# Shaping a minibinder for HRI1

The target is protein HRI1 from the fungus Pyricularia. Its site combines beta strands and loops, offering a 63-residue minibinder both hydrophobic and charged side chains.

Target sequence: MGSISIRKYIRWPPAPAAEPTSTMVLTSPGRRFVDLRVMLPLPSNHEEGGVSHLPVSSVDWAIAGTSESGIRKGADGEDISHSKWTHWIDSRTQLDPVDLVADEGDMFPQLDGTTLEKGRMLNPEVGVEADYEELWDDGEPTPGALGEDGQARPLVGGAARCIVMQMEDQNLRARGSVVLLGQYCQGFVRIGDEIAAQRWEWQLGRGWAMTIKIGELALPCLEIIRQATNKAADQELQFGQQLWKLKESVP

Starting binder: MNVEVDDEIYKKFVDYYLDHGGRLSEEDYDEFFEQNPDLTPDTKEYFRIQVKGYGRNPDYYQQ

Co-folded model of the target and the binder:
């Protein structure tokens, strides 16, 4: 299945752990992800499911790409779960060359169901590569039909709905990715030097709402959500001048 | 769970849930059930499952 991952903290040893962001990663069953990390604090209505329209400067990091997982051998020959994330779109990288950036980390499941990630990456506050630890709350998306009126019909043993659509236009230096997974949808688009992102949530009793809106570029999150709610996903979606293509669908 | 729930009482429950900010304590459940004494135990459990399975997870929004 896909996963919904919430970062509980980041730590740059020897500094103490902190969580300066609202970080949610949606990962499809096909291992396509949209990771949106937004600086706290959010507007006071966000905890009640309200919309936070924020400037691009509020983005700590936005990433869309693919993940891989496997086993590596530790220094004593032990098996260590290891993950790699290839960044197809990255809010922090230069927009000119089409070189994929990746990060990777060792993954340690915890007894309480969280996952501790350890690795090395660029610390943007100091501009150098450093050891880090991230604690993740990894959840499964909830299966069932999620009605526009905010009523859910549980589906015991069924899969959660998933739609991934992506857009690429090399002439416009444009890439976009939208992941719809269960009761969440996140989108991230880059056109030239400009970015935008959205987080959408299905809310019991209210239906789908956009809870975070970053930047001014349009994203087809609502159009994709409506397809998932009302009909099977189309293979292509013409969205203004952009052609978005279906990459993954779980009914 | 094969519980048939009347649409009117389901909407009443969801309105109550929303009026409480999308979170229900045990005292909140007790109050709703006292105000609606004809609810069966299966319907009460169904309402709890709705919030637990499909409600907003407070851990995702309070950091």
């Amino acid at each position: 299945m896909g996963s919904i991952s919430i970062r509980k903290y980041i730590r740059w040893p020897p500094a103490p752990a902190a969580e300066p962001t609202s970080t949610m990663v949606l990962t499809s069953p096909g291992r396509r992800f949209v990771d949106l990390r937004v600086m706290l604090p959010l507007p006071s209505n966000h905890e009640e499911g309200g919309v936070s329209h924020l400037p691009v400067s509020s983005v700590d990091w936005a990433i869309a790409g693919t993940s891989e997982s496997g086993i590596r051998k530790g220094a004593d020959g032990e098996d260590i779960s290891h993950s790699k994330w290839t960044h197809w779109i990255d809010s922090r990288t230069q927009l000119d060359p089409v070189d994929l950036v990746a990060d990777e980390g060792d993954m340690f499941p915890q007894l309480d169901g969280t996952t501790l990630e350890k690795g090395r990456m660029l610390n943007p506050e100091v501009g150098v590569e450093a050891d880090y630890e991230e604690l993740w709350d990894d959840g499964e998306p909830t299966p069932g039909a999620l009605g526009e009126d905010g009523q859910a019909r549980p589906l015991v043993g069924g899969a959660a709905r998933c739609i991934v659509m992506q857009m690429e236009d090399q002439n416009l230096r444009a890439r976009g990715s939208v992941v719809l997974l269960g009761q969440y949808c996140q989108g991230f688009v880059r056109i030239g030097d400009e970015i935008a992102a959205q987080r959408w949530e299905w809310q019991l009793g209210r239906g789908w709402a956009m809870t975070i809106k970053i930047g001014e570029l349009a994203l087809p999150c609502l159009e994709i959500i409506r397809q998932a709610t009302n009909k099977a996903a189309d293979q292509e979606l013409q969205f203004g001048q952009q052609l978005w293509k279906l990459k993954e669908s779980v009914p | 769970m094969n519980v048939e729930v009347d649409d009117e009482i389901y909407k009443k429950f969801v309105d109550y849930y929303l009026d409480h900010g999308g979170r229900l304590s045990e005292e909140d459940y007790d109050e709703f059930f006292e105000q609606n004494p004809d609810l069966t135990p299966d319907t009460k459990e169904y309402f709890r499952i709705q919030v637990k399975g499909y409600g907003r997870n407070p851990d995702y929004y309070q950091q």

All structures and binding effects here are computed, not measured. Each mutant is built on the running best and ranked against it.

## The binder's tail and the target's strands

Q: Does Y10E/R56T weaken or strengthen predicted binding?

A: It weakens it greatly, leaving no reliable pose. In the starting binder, Y10 in helix 1 rests on target Q151, while R56 in the tail loop forms a salt bridge with target E201 and hydrogen-bonds to the backbone of target H46 and E47. Losing either the ring or the positive charge could be responsible.

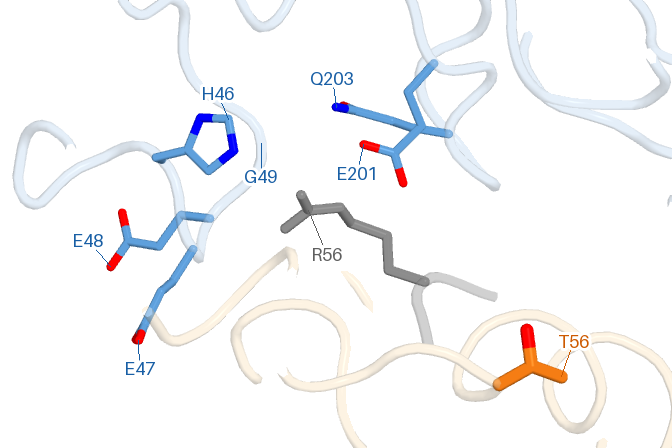
R56T on the earlier pose, with the old side chain gray, the new orange, and target residues including H46, E47 and E201 blue. In every panel, a dashed line is a polar contact in that particular model; the text counts only contacts that most of the models share.

Q: Is Y54K/G55Y positive, negative or null for predicted affinity?

A: Strongly negative, most likely. The binder's Y54 lies against target T142, L146, A152, P154 and W202, and its G55 grazes target L204. The mutant has no dependable placement. Lysine may suit this largely nonpolar patch poorly, or tyrosine may crowd the glycine's space.

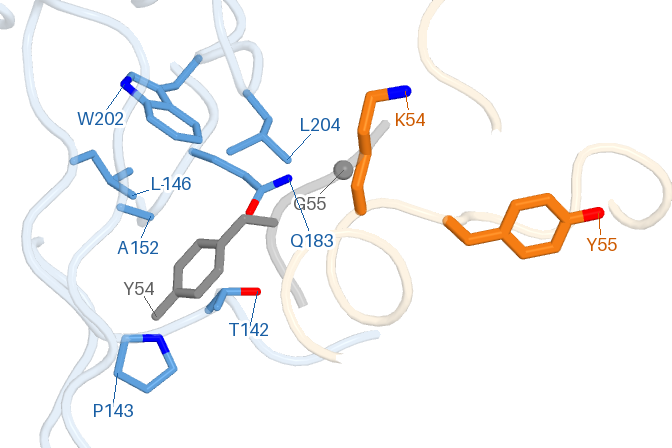
Y54K/G55Y on the earlier pose, near target T142, W202 and L204.

Q: Is G22D/Q62L expected to increase affinity?

A: Yes, an increase is expected, and this becomes the running best. Binder loop position 22, previously without a steady partner, forms a salt bridge with target R206 as the pose shifts. Binder position 62 merely trades a brush with target E47 for one with L40. The charge pair seems the likelier contributor, though neither substitution is tested alone.

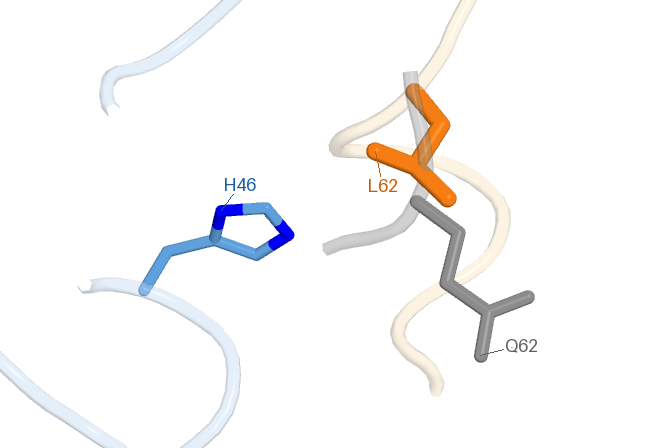
Q62L near target H46, with the old binder laid onto the new pose.

## The binder's helices and the target's loops

Q: Does Y10T/Q50F weaken or strengthen modelled binding?

A: It weakens it sharply, and no convincing pose remains. Binder Y10 lies on target Q151 and hydrogen-bonds to the A152 backbone, a reach threonine probably lacks. In helix 3, binder Q50 only skims target A152 and L204, where a rigid ring may not fit.

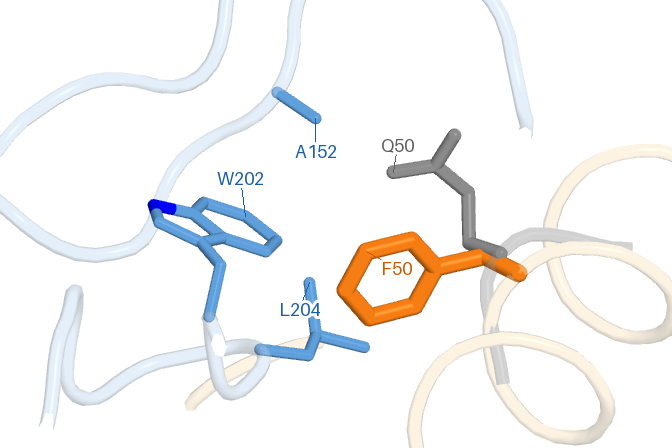
Q50F on the earlier pose, near target A152, W202 and L204.

Q: How does D22G/Y46R rate for predicted affinity: positive, negative or null?

A: Very negative, most likely, with the binder's placement uncertain. Glycine removes the acid paired with target R206. Arginine puts a charge where binder Y46, in helix 3, lightly meets the target's nonpolar A152 and P154. Either could hurt.

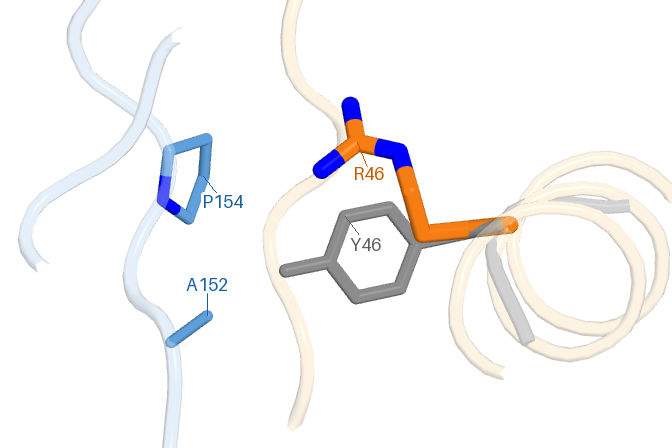
Y46R on the earlier pose, beside target A152 and P154.

Q: Is K11H/L18Y expected to raise affinity?

A: No; a large decrease is expected. In helix 1, binder K11 hardly reaches target Q151, but L18 nestles against target G205 and R206. A bulky, polar-tipped ring may fit there less well, though the mutant yields no trustworthy pose to inspect.

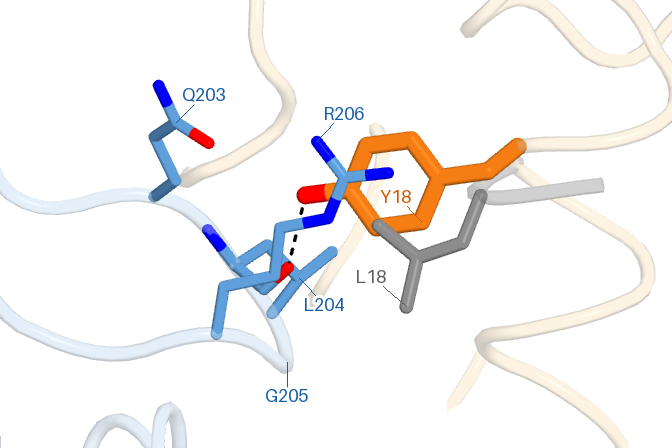
L18Y beside target L204, G205 and R206.

Q: Does L18E/Y60L weaken or strengthen predicted binding?

A: It weakens it severely, leaving the pose unresolved. Glutamate replaces the binder's hydrophobic contact with target G205 and R206, and the nearby positive charge apparently does not rescue it. Binder Y60, resting on target M24, also changes, so the blame cannot be assigned.

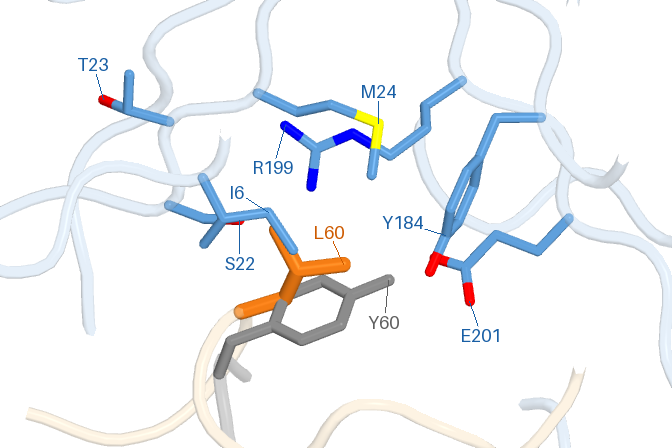
Y60L among target I6, S22, M24 and Y184.

## Both ends of the binder

Q: Is M1L/D7N positive, negative or null for computed affinity?

A: Strongly positive, most likely, and both substitutions carry forward. Binder position 1 has no steady contact before or after. Binder N7, unlike the aspartate, brushes target Q151 and R153, and the binder's Y54 backbone gains a hydrogen bond to target Q183. These modest changes do not explain so large a gain.

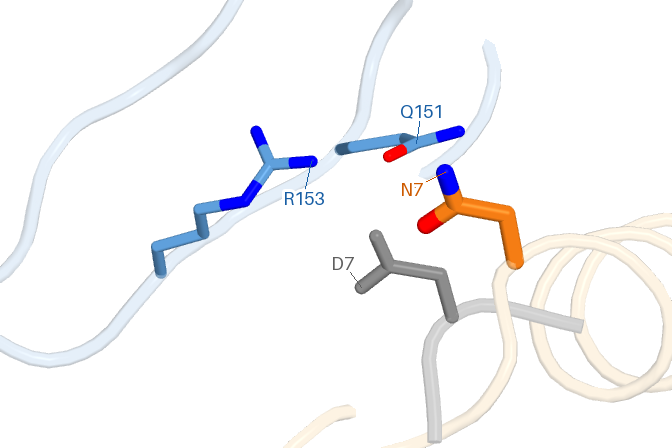
D7N near target Q151 and R153.

Q: Is Y54S/Y60L expected to increase affinity?

A: Yes, a large increase is expected, making this the running best. Binder Y54 had covered target T142, L146, A152, Q183 and W202; serine instead sits against target L204 and hydrogen-bonds to its backbone. Binder position 60 exchanges contacts with target M24, R199 and T211 for a hydrogen bond from its own backbone to target S22.

The pose shifts, bringing binder L1 onto target V156 and bonding binder V5 and N7 to target R153, while binder R56 loses its salt bridge. Smaller side chains may let the binder seat differently. Y60L also appears alongside L18E, so it does not decide the outcome alone.

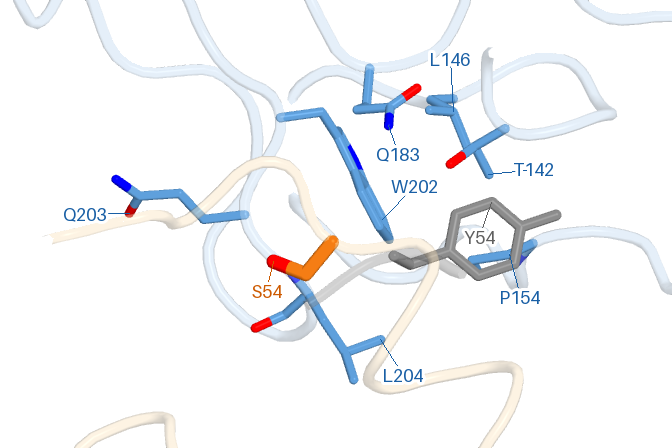
Y54S among target T142, Q183, W202 and L204.

Q: Does R56N/Y61W weaken or strengthen modelled binding?

A: It weakens it greatly. Binder position 56 leaves target Q203 and only grazes Q183 and Y184. Binder Y61 had fitted against target L42, T211 and I212, hydrogen-bonding to T211; tryptophan finds no steady partner in the shifted pose. Its larger ring and missing hydroxyl may contribute.

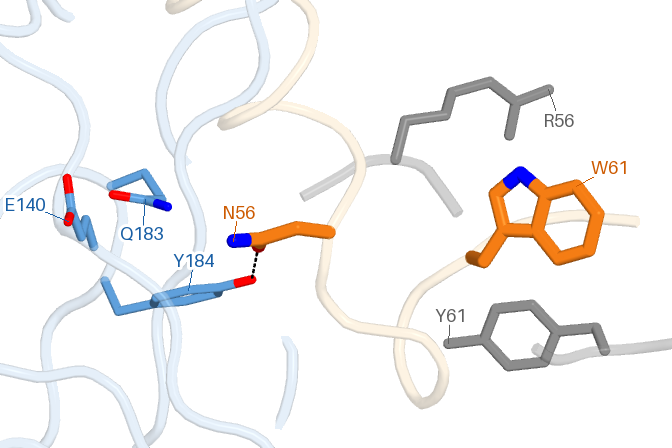
R56N/Y61W near target E140, Q183 and Y184, with the old binder laid onto the new pose.

Q: How does V5W/S54M rate for predicted affinity: positive, negative or null?

A: Negative, most likely. Binder loop position 5 swaps its backbone hydrogen bond to target R153 for packing against A152 and P154. Binder M54 touches target W202, Q203 and L204 but lacks serine's hydrogen bond. The pose moves, and the added packing apparently fails to repay the lost polar contacts.

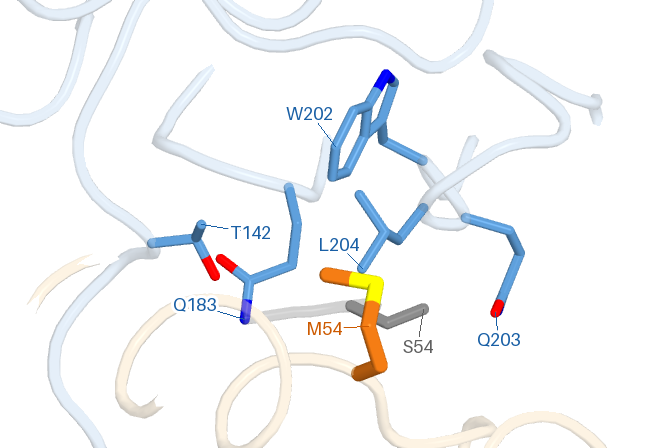
S54M beside target W202, Q203 and L204.

## Helix 1, helix 3 and the tail

Q: Is Y10D/Y61K expected to raise affinity?

A: No; a steep decrease is expected, with no credible pose. Binder Y10 rests against target R153, and Y61 against target L42, T211 and I212. Aspartate could in principle pair with arginine, but together these charged residues seem poor replacements for the rings.

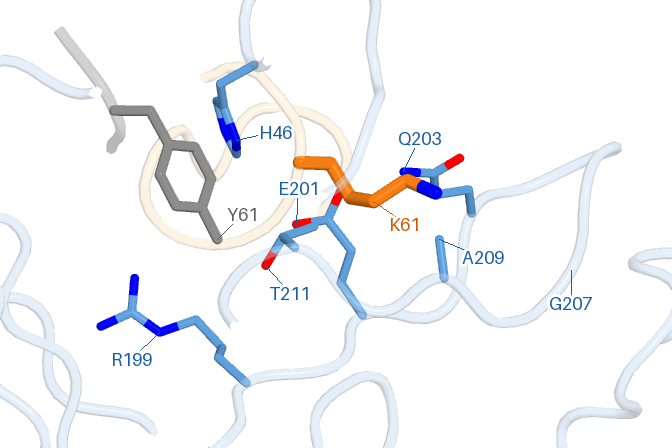
Y61K on the earlier pose, near target R199, E201 and T211.

Q: Does D6N/L18F weaken or strengthen predicted binding?

A: It weakens it. Binder position 6 loses its faint touch on target R153, while F18 keeps leucine's partners, target G205 and R206. The binder's N-terminus gains other contacts, but its V5 and N7 lose their hydrogen bonds to target R153, which may explain the decline.

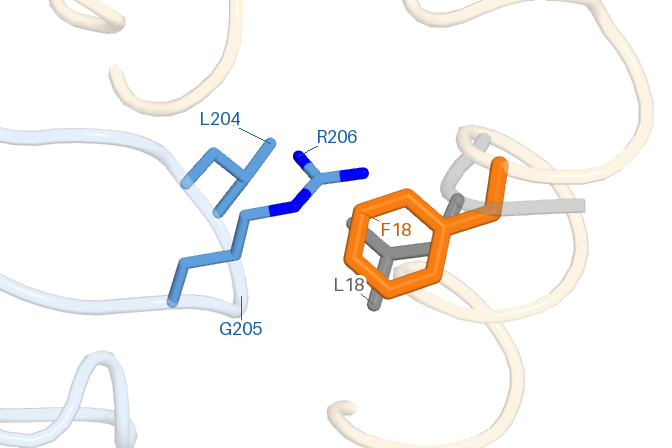
L18F beside target L204, G205 and R206.

Q: Is G53P/L60Y positive, negative or null for computed affinity?

A: Strongly negative, most likely, and no reliable placement emerges. The backbones of binder G53 and L60 had hydrogen-bonded to target T142 and S22, respectively. Proline restricts the backbone and may distort the end of helix 3, while tyrosine adds bulk to the tail.

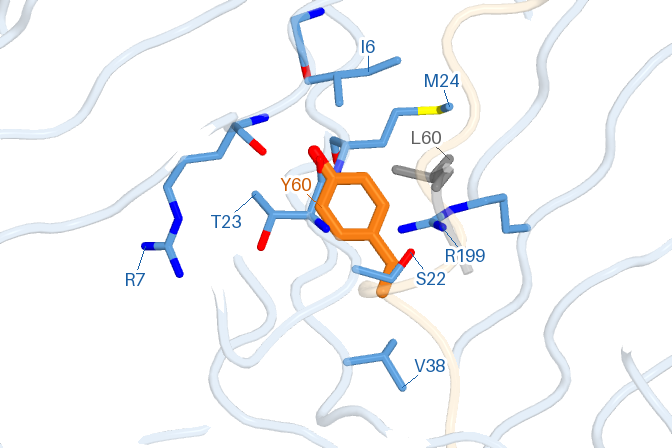
L60Y on the earlier pose, among target I6, S22 and M24.

Q: Is L60Y/Q63M expected to increase affinity?

A: No; a decrease is expected. Binder position 60 loses its bond to target S22 and only skims Y184. Binder position 63 leaves target L40 for glancing contacts with target I6, T21 and S22. The shifted pose also loses hydrogen bonds to target R153. Both mutants restoring Y60 rank lower, suggesting leucine suits this arrangement, though neither isolates it.

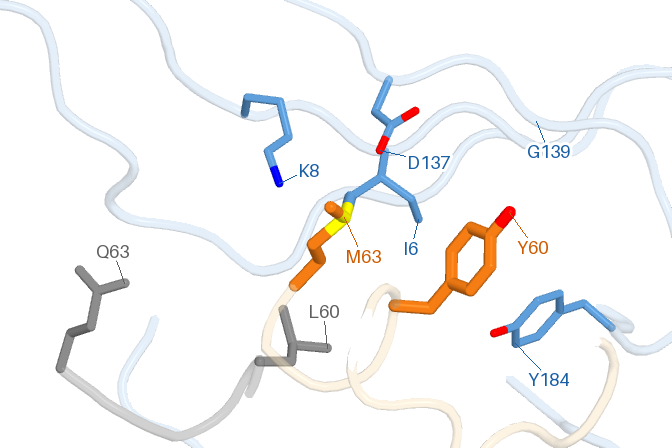
L60Y/Q63M near target I6, K8 and Y184, with the old binder laid onto the new pose.

## The whole interface

The top-ranked design carries M1L/D7N/G22D/Y54S/Y60L/Q62L. It is predicted to bind far better than the start, with a confidently modelled interface.

Final binder: LNVEVDNEIYKKFVDYYLDHGDRLSEEDYDEFFEQNPDLTPDTKEYFRIQVKGSGRNPDLYLQ

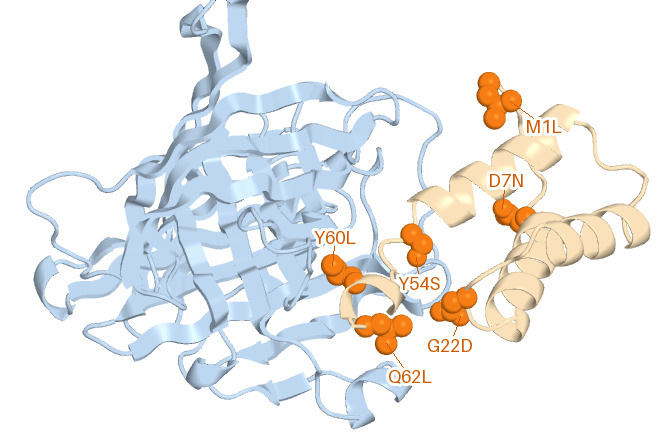
The final complex, with the target pale blue, the binder pale orange and side chains that differ from the start as orange spheres.

The predictions favor a binder that holds the target's loops and lays its tail across the strands. At target L204 to R206, they favor binder Y17 and L18 for packing and an acidic D22 facing the arginine. Along target R153 to V156, they favor hydrophobic or aromatic binder residues at 1, 10, 46 and 49, with hydrogen bonds from the V5 backbone and the neutral amides N7 and Q50.

From the end of helix 3 onward, the preferred binder has small G53, S54 and G55, all making hydrogen bonds, followed by R56, leucine at 60, and Y61 against target L42, T211 and I212.

The predictions disfavor replacing binder Y10 or Y61, putting rings or an acid at 18, and introducing bulk or proline at 53 to 55. Because every mutant pairs substitutions, these preferences for single positions remain inferences.